# Mutations of a helical minibinder against an Escherichia coli Ig-like domain

The binder covered a patch of β-strands and adjoining loops on an Ig-like domain-containing protein from Escherichia coli. This surface consisted largely of small polar side chains, chiefly serine and threonine, with a few hydrophobic residues among them.

Target sequence: DVTFIADVSTAQIASLEVTQDNAVADGSTANTLQVKVTDANGNALAGQTVSVLADNGATVAPTVTTGPDGTVELSVTSQTAGVSAVTASINNSSQSQNVTFIADVRT

Starting minibinder, 73 residues: SEYQKLFIRLMVRNYKKNGDAKKFREYAKGFLENFEKNNGKGKAFRKLVKAFIKIAKKAGLPKKLIDFIRSFL

The predicted pose of the binder on its target:
């Protein structure tokens, strides 16, 4: 019985992709991204906690945990129009992507 | 490592721009606890916390936030 076990000590951010962009900066409508975590050999890693940060006034959960396929969705909201960089980090690995929030021009 | 210090600098930069101590504490806690979960609470963890303190002090963050970070030692 031989099972290859993913090496969580080498967990890295394999990808950070924007899945929804151009949300209104109303503090409620979300832009979304997908994070994928793999070990050094490319095996997807479930249950991995990823540290997350957004700039330019945007809000994102401080940590998220990968699901069975090694991925997890980030939901980002903001009341500040403009570009916010979203950074995901685990161990000695990180990636950043920009999302755009559109000014809420309704009065 | 270089990426860990980068993440710390981004947390500090966000605080300096928005002044939101609650958000800073939430992100700092998450970052340090994530490292602890993956690597334990040994020498590397203590080194990371000390580096965080040094960066935050250099940036002029309030003593209350420095003490929060230090509480993880």
């Amino acid at each position: 019985d031989v099972t290859f076990i993913a090496d969580v000590s080498t967990a890295q951010i394999a990808s950070l992709e924007v899945t929804q962009d151009n949300a209104v900066a109303d503090g409620s409508t979300a832009n979304t991204l997908q994070v994928k975590v793999t070990d050094a050999n490319g095996n997807a890693l479930a249950g991995q906690t990823v540290s997350v940060l957004a700039d330019n006034g945007a809000t994102v959960a401080p940590t998220v945990t990968t699901g069975p396929d090694g991925t997890v969705e980030l939901s980002v909201t903001s009341q500040t129009a403009g570009v916010s960089a979203v950074t995901a980090s685990i161990n000695n690995s990180s990636q950043s992507q920009n999302v755009t929030f559109i000014a809420d021009v309704r009065t | 490592s270089e990426y860990q210090k980068l993440f710390i600098r981004l947390m500090v930069r966000n605080y300096k721009k928005n002044g939101d101590a609650k958000k800073f504490r939430e992100y700092a806690k998450g970052f340090l606890e994530n490292f602890e979960k993956n690597n334990g609470k040994g020498k590397a963890f203590r080194k990371l916390v000390k580096a965080f303190i040094k960066i935050a002090k250099k940036a002029g963050l309030p003593k209350k936030l420095i003490d929060f970070i230090r509480s993880f030692l």

On binder helix 1, F7 lay against target S51, V52, L53, T87 and S89. On helix 2, Y27 met target V52, L53, V60 and P62. Each variant was made from the best design so far, called the parent. All structures were computed, and each binding outcome was a prediction from the modelled interface, not a measurement.

## Y3L and F7Y

The first variant changed two helix 1 residues: Y3, which rested on target N92, and F7, which spanned the strands. The model suggested that the pair left affinity lower than before, and the starting design was kept. L3 only grazed the target, while Y7 retained the phenylalanine's contacts and added a hydrogen bond to the target V52 backbone. Binder N38 gained contact with target V8 and N91, but binder S1 lost its bond to N92. Neither mutation could be blamed alone.

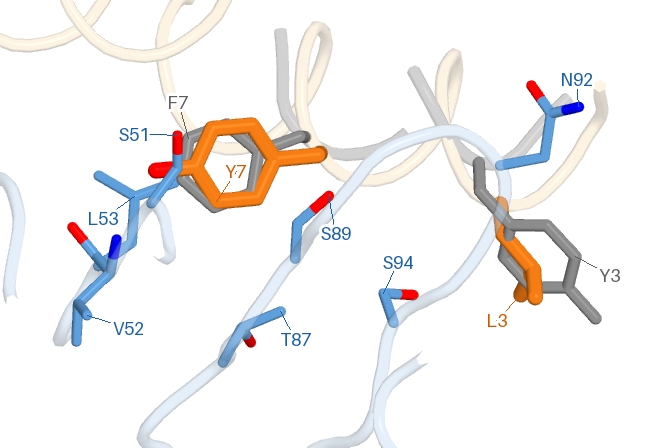
Y3L and F7Y, with old side chains in gray, new ones in orange, and target residues including V52, L53 and N92 in blue. Throughout, dashed lines are the polar contacts of just the one model drawn; a bond that most other predictions lack is treated as absent in the text.

## N34V

N34, on helix 2, hydrogen-bonded to target S51 and the T49 backbone. The predicted effect of N34V on affinity was beneficial, and the variant became the parent. Valine packed against target T49, S51 and T63, probably suiting the threonine methyl groups. Elsewhere, binder L10 reached target L53 and binder K23 bonded to the G57 and A58 backbone, while binder Q4 and Y27 lost bonds to N92 and V60, respectively.

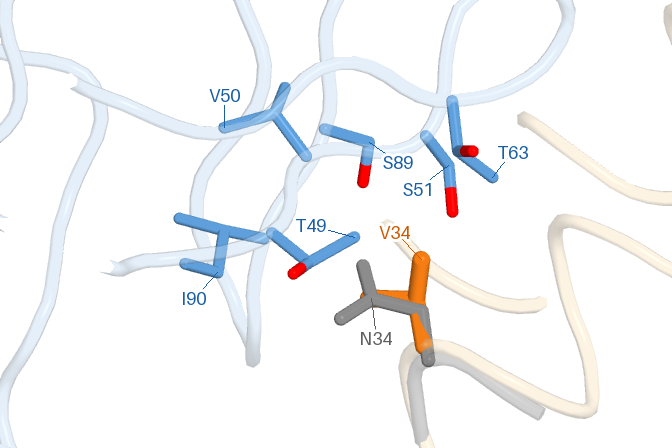
N34V beside target T49, S51 and T63.

## Y3V

In this parent, Y3 lay against target N92 and S94. As a result of Y3V, predicted affinity was gained, and the mutation was carried forward. Valine settled against target N92 and S93. A compact side chain may have fitted this edge of the site more easily than a long one.

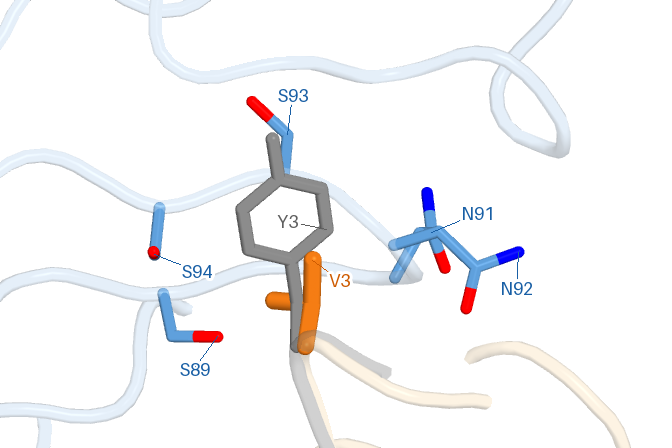
Y3V near target N92, S93 and S94.

## V34R

Arginine replaced V34, which contacted target T49 and T63. Judged against the parent, V34R conferred greatly diminished predicted binding, so valine stayed. The variant could not be placed reliably on the target, leaving no contacts to interpret. A long, charged side chain was plausibly hard to accommodate against the threonines.

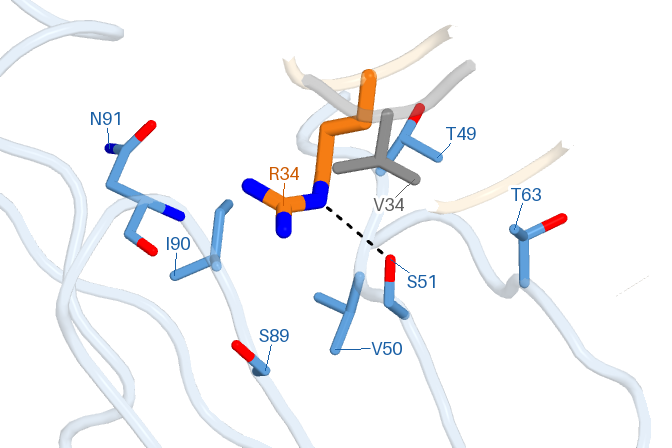
V34R with target T49, S51 and T63.

## N14G

N14, on helix 1, hydrogen-bonded to the target A54 backbone and leaned on D55. The model suggested that N14G lowered affinity, and it was discarded. Glycine made no lasting contact, although binder V34 gained one with target S51. Removing the polar side chain probably cost an anchor, and glycine may also have loosened the helix.

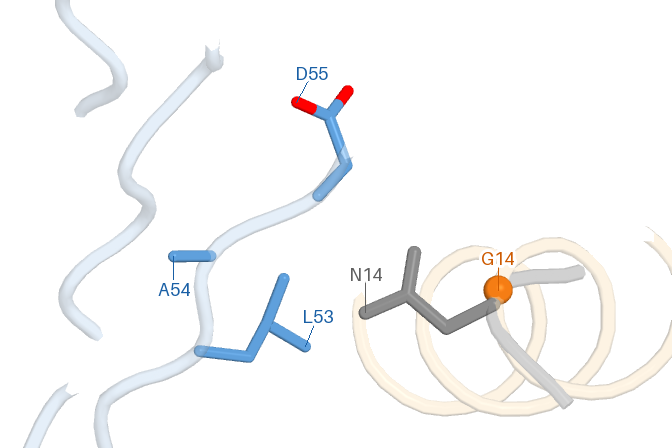
N14G near target L53, A54 and D55.

## M11I

M11, on helix 1, only brushed target L53 in the parent. No effect on affinity was expected from M11I, and it was not adopted. Isoleucine sat more firmly on L53, but binder N14 lost its packing against target D55, so the two changes may have cancelled.

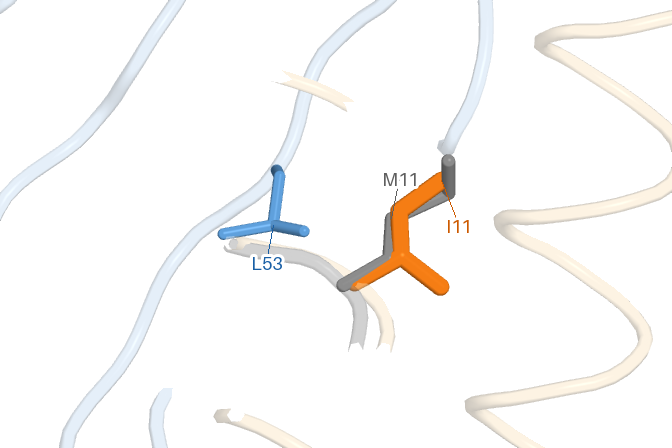
M11I beside target L53.

## K37L

K37, on helix 2, donated a hydrogen bond to target T49. With K37L, computed affinity was neither appreciably gained nor lost, and the parent stood. Leucine gave up the bond and scarcely reached T49. The bond therefore seemed to contribute little, as is common where water competes for the same groups.

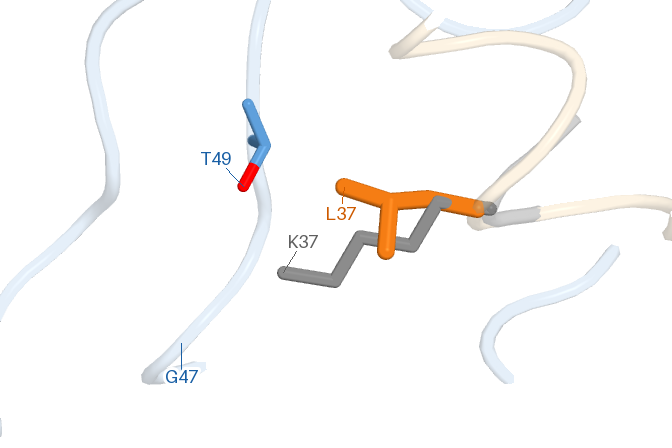
K37L near target G47 and T49.

## E26D

E26, on helix 2, made marginal contact with target P62. Relative to the parent, E26D conferred essentially no change in predicted binding and was not retained. The shorter aspartate kept both the charge and the faint contact, consistent with a peripheral position.

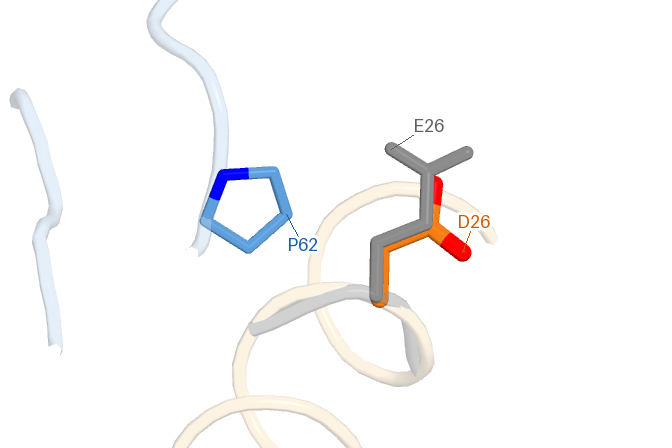
E26D beside target P62.

## L10E

L10, on helix 1, bridged target L53 and T87. In the model, L10E left affinity lower than before, so leucine was kept. Glutamate touched L53 but no longer T87. The lost packing probably mattered, as may the cost of placing a charge against the target's leucine.

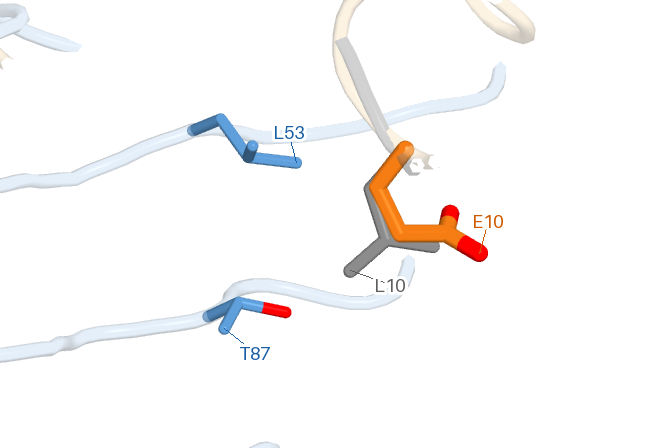
L10E with target L53 and T87.

## L10F and F31Y

This variant enlarged both L10, which lay across target L53 and T87, and helix 2 residue F31, which skimmed target S51. The predicted effect on affinity was strongly detrimental, and both mutations were dropped. F10 contacted only L53, while Y31 pressed more closely on S51. Lost T87 packing or added bulk at either position could have been responsible.

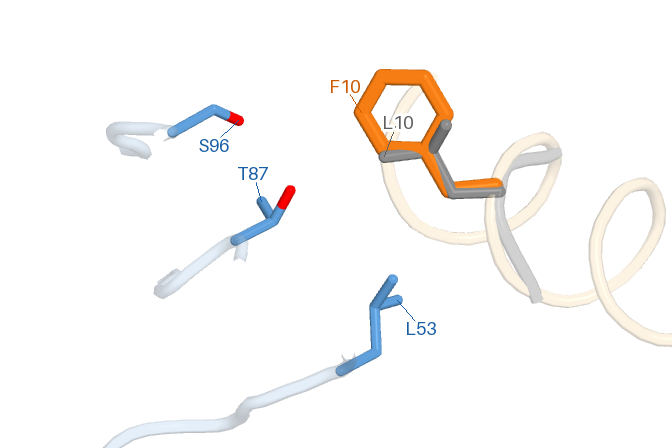
L10F near target L53, T87 and S96.

## N14E

Glutamate replaced N14, the partner of target D55 and the A54 backbone. Predicted affinity was neither gained nor lost to any clear degree, and the parent remained. E14 still packed against D55 and bonded instead to the target backbone at N56 and G57, while binder K23 lost its bond to T59. Unlike glycine, a second polar side chain apparently offered a comparable hold on this loop.

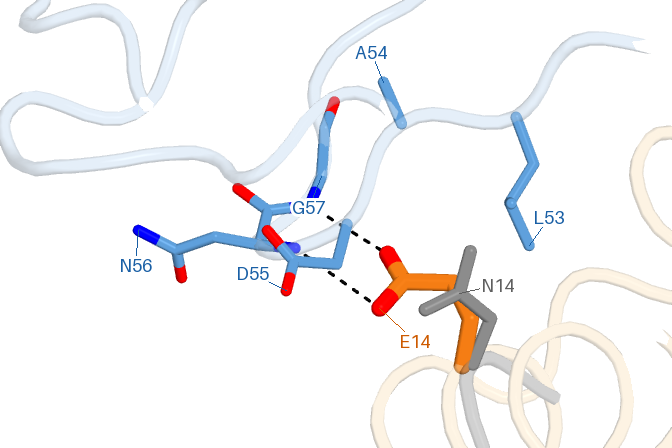
N14E alongside target A54, D55, N56 and G57.

## K23T and F31Y

Both mutations fell on helix 2, where K23 hydrogen-bonded to target T59 and the G57 and A58 backbone, and F31 lightly touched target S51. Compared with the parent, the pair conferred diminished binding in the model and was set aside. T23 had no persistent contact, presumably being too short to reach the loop, and Y31 again packed against S51. Their separate costs were not resolved.

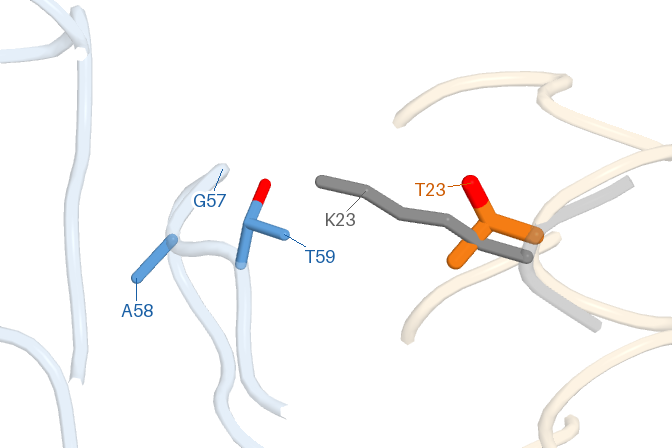
K23T near target G57, A58 and T59.

## F31W

F31, with its slight contact to target S51, was next mutated alone. The model suggested that F31W left affinity far lower, and it was rejected. Tryptophan packed against S51, and binder M11 against target L53. However, binder K23 lost its bonds to the target backbone and binder K37 its bond to T49. The larger ring may have disturbed the seating of helix 2.

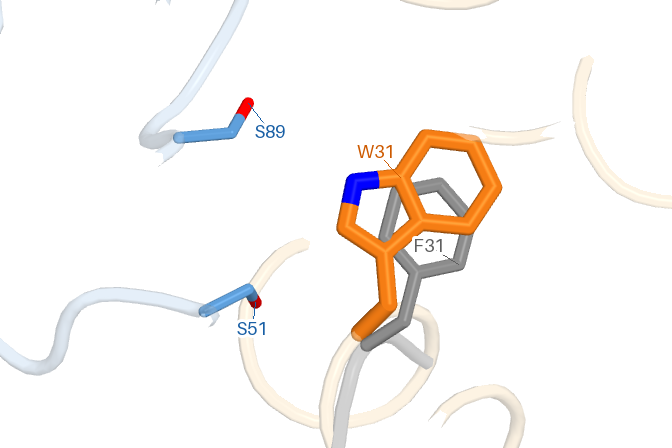
F31W with target S51 and S89.

## F31E

An acidic side chain replaced the same phenylalanine near target S51. The computed effect on affinity was severely detrimental, and F31 stayed. Glutamate hydrogen-bonded to S51, but binder V3 lost contact with target S93, binder L10 lost T87, and binder Y27 switched its backbone partner from A54 to V60. Such scattered changes suggested that phenylalanine helped position the helices despite touching the target so little.

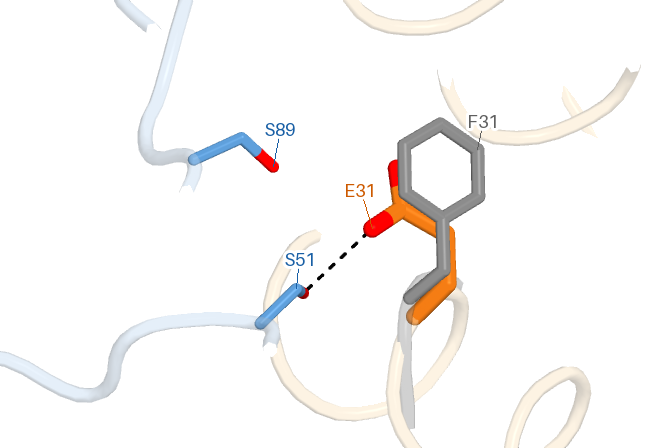
F31E with target S51 and S89.

## V3Q

V3 rested on target N92 and S93. As a result of V3Q, predicted affinity was lost, and valine was retained. Glutamine kept the N92 contact and exchanged packing on S93 for a hydrogen bond to target S94. That bond apparently did not repay the cost of a longer, more flexible side chain.

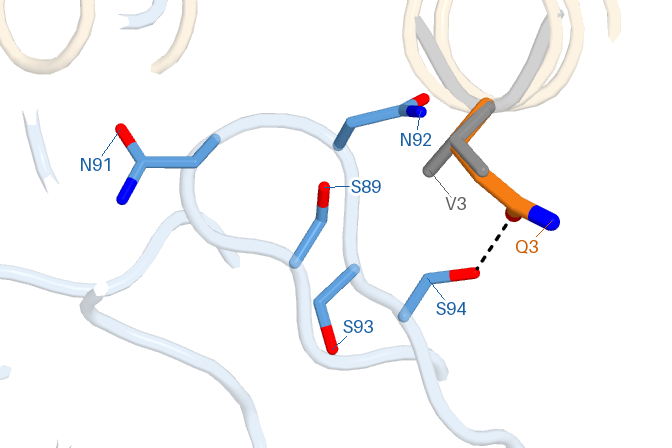
V3Q near target N92, S93 and S94.

## V3L and L10A

This variant lengthened V3, beside target N92 and S93, and shortened L10, beside target L53 and T87. Judged against the parent, it conferred much weaker predicted binding and was not kept. L3 packed against S93 and bonded through its backbone to target S94, while A10 retained only L53. Binder Q4, G30 and F31 gained contacts, and binder K23 lost its bond to target G57, hinting at a shifted fit.

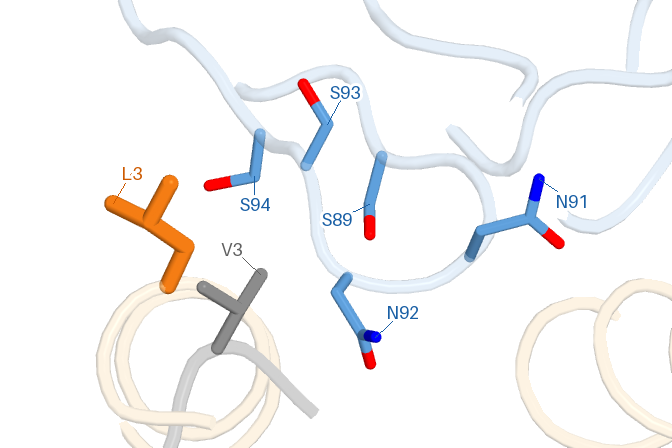
V3L near target N92, S93 and S94.

## L10A

L10A was then made alone, trimming the bridge between target L53 and T87. The model indicated lower affinity, and the parent was unchanged. Like glutamate and phenylalanine, alanine kept L53 but lost T87, supporting a need to span both. The decline was smaller than in the double mutant, implying that V3L had added harm in that background.

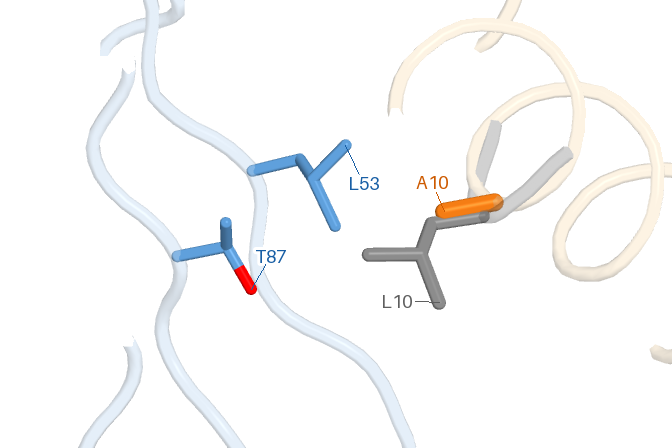
L10A with target L53 and T87.

## N39H and A51R

Binder N39, on helix 2, grazed target N91, whereas binder A51, on helix 3, had no stable target contact. The predicted effect of mutating both was beneficial, and the pair was carried forward. H39 formed a hydrogen bond to N91, while R51 still made no sustained contact. The new bond was a plausible cause, but an indirect contribution from arginine could not be excluded.

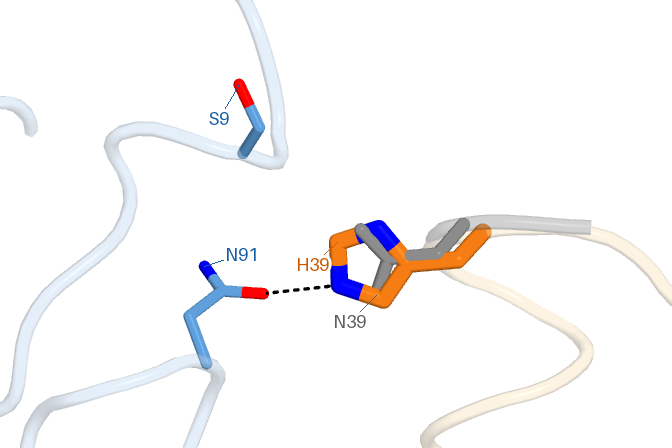
N39H near target S9 and N91.

## Y3V, N34V, N39H and A51R combined

The best design carried these four mutations. Its interface was modelled with confidence, and its predicted binding was far better than that of the starting design.

Final sequence: SEVQKLFIRLMVRNYKKNGDAKKFREYAKGFLEVFEKNHGKGKAFRKLVKRFIKIAKKAGLPKKLIDFIRSFL

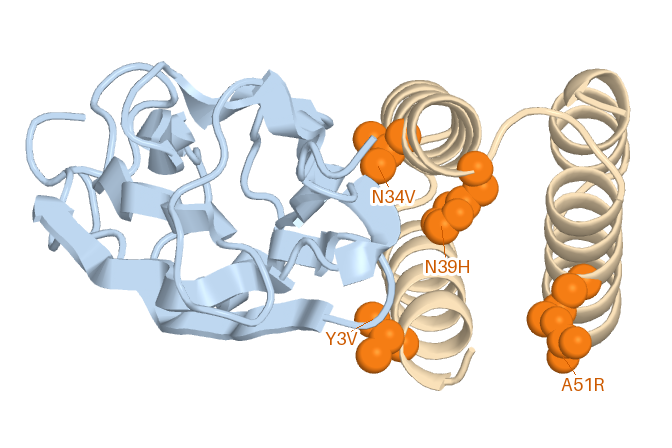
The final complex, with the target in pale blue, the binder in pale orange, and side chains that differ from the start as orange spheres.

## What the predictions favored

The predictions favored a nonpolar binder face fitted closely to the target's strands. Binder F7 and Y27 supplied aromatic packing around target V52 and L53, although neither was varied alone. Leucine at binder position 10 spanned target L53 and T87, and compact valines were preferred at positions 3 and 34. Position 31 favored phenylalanine, probably for structural support.

Around this face, the favored design reached the target's loops with polar side chains: asparagine at 14, where glutamate served about as well, a long lysine at 23, and histidine at 39, tested only alongside R51. Positions 11, 26 and 37 tolerated the mutations tried.

The predictions argued against longer side chains at binder position 3, loss of the T87 contact at 10, glycine at 14, tryptophan or glutamate at 31, and arginine at 34. On this largely polar surface, an added hydrogen bond did not improve predicted binding when it came at the expense of well-fitted packing.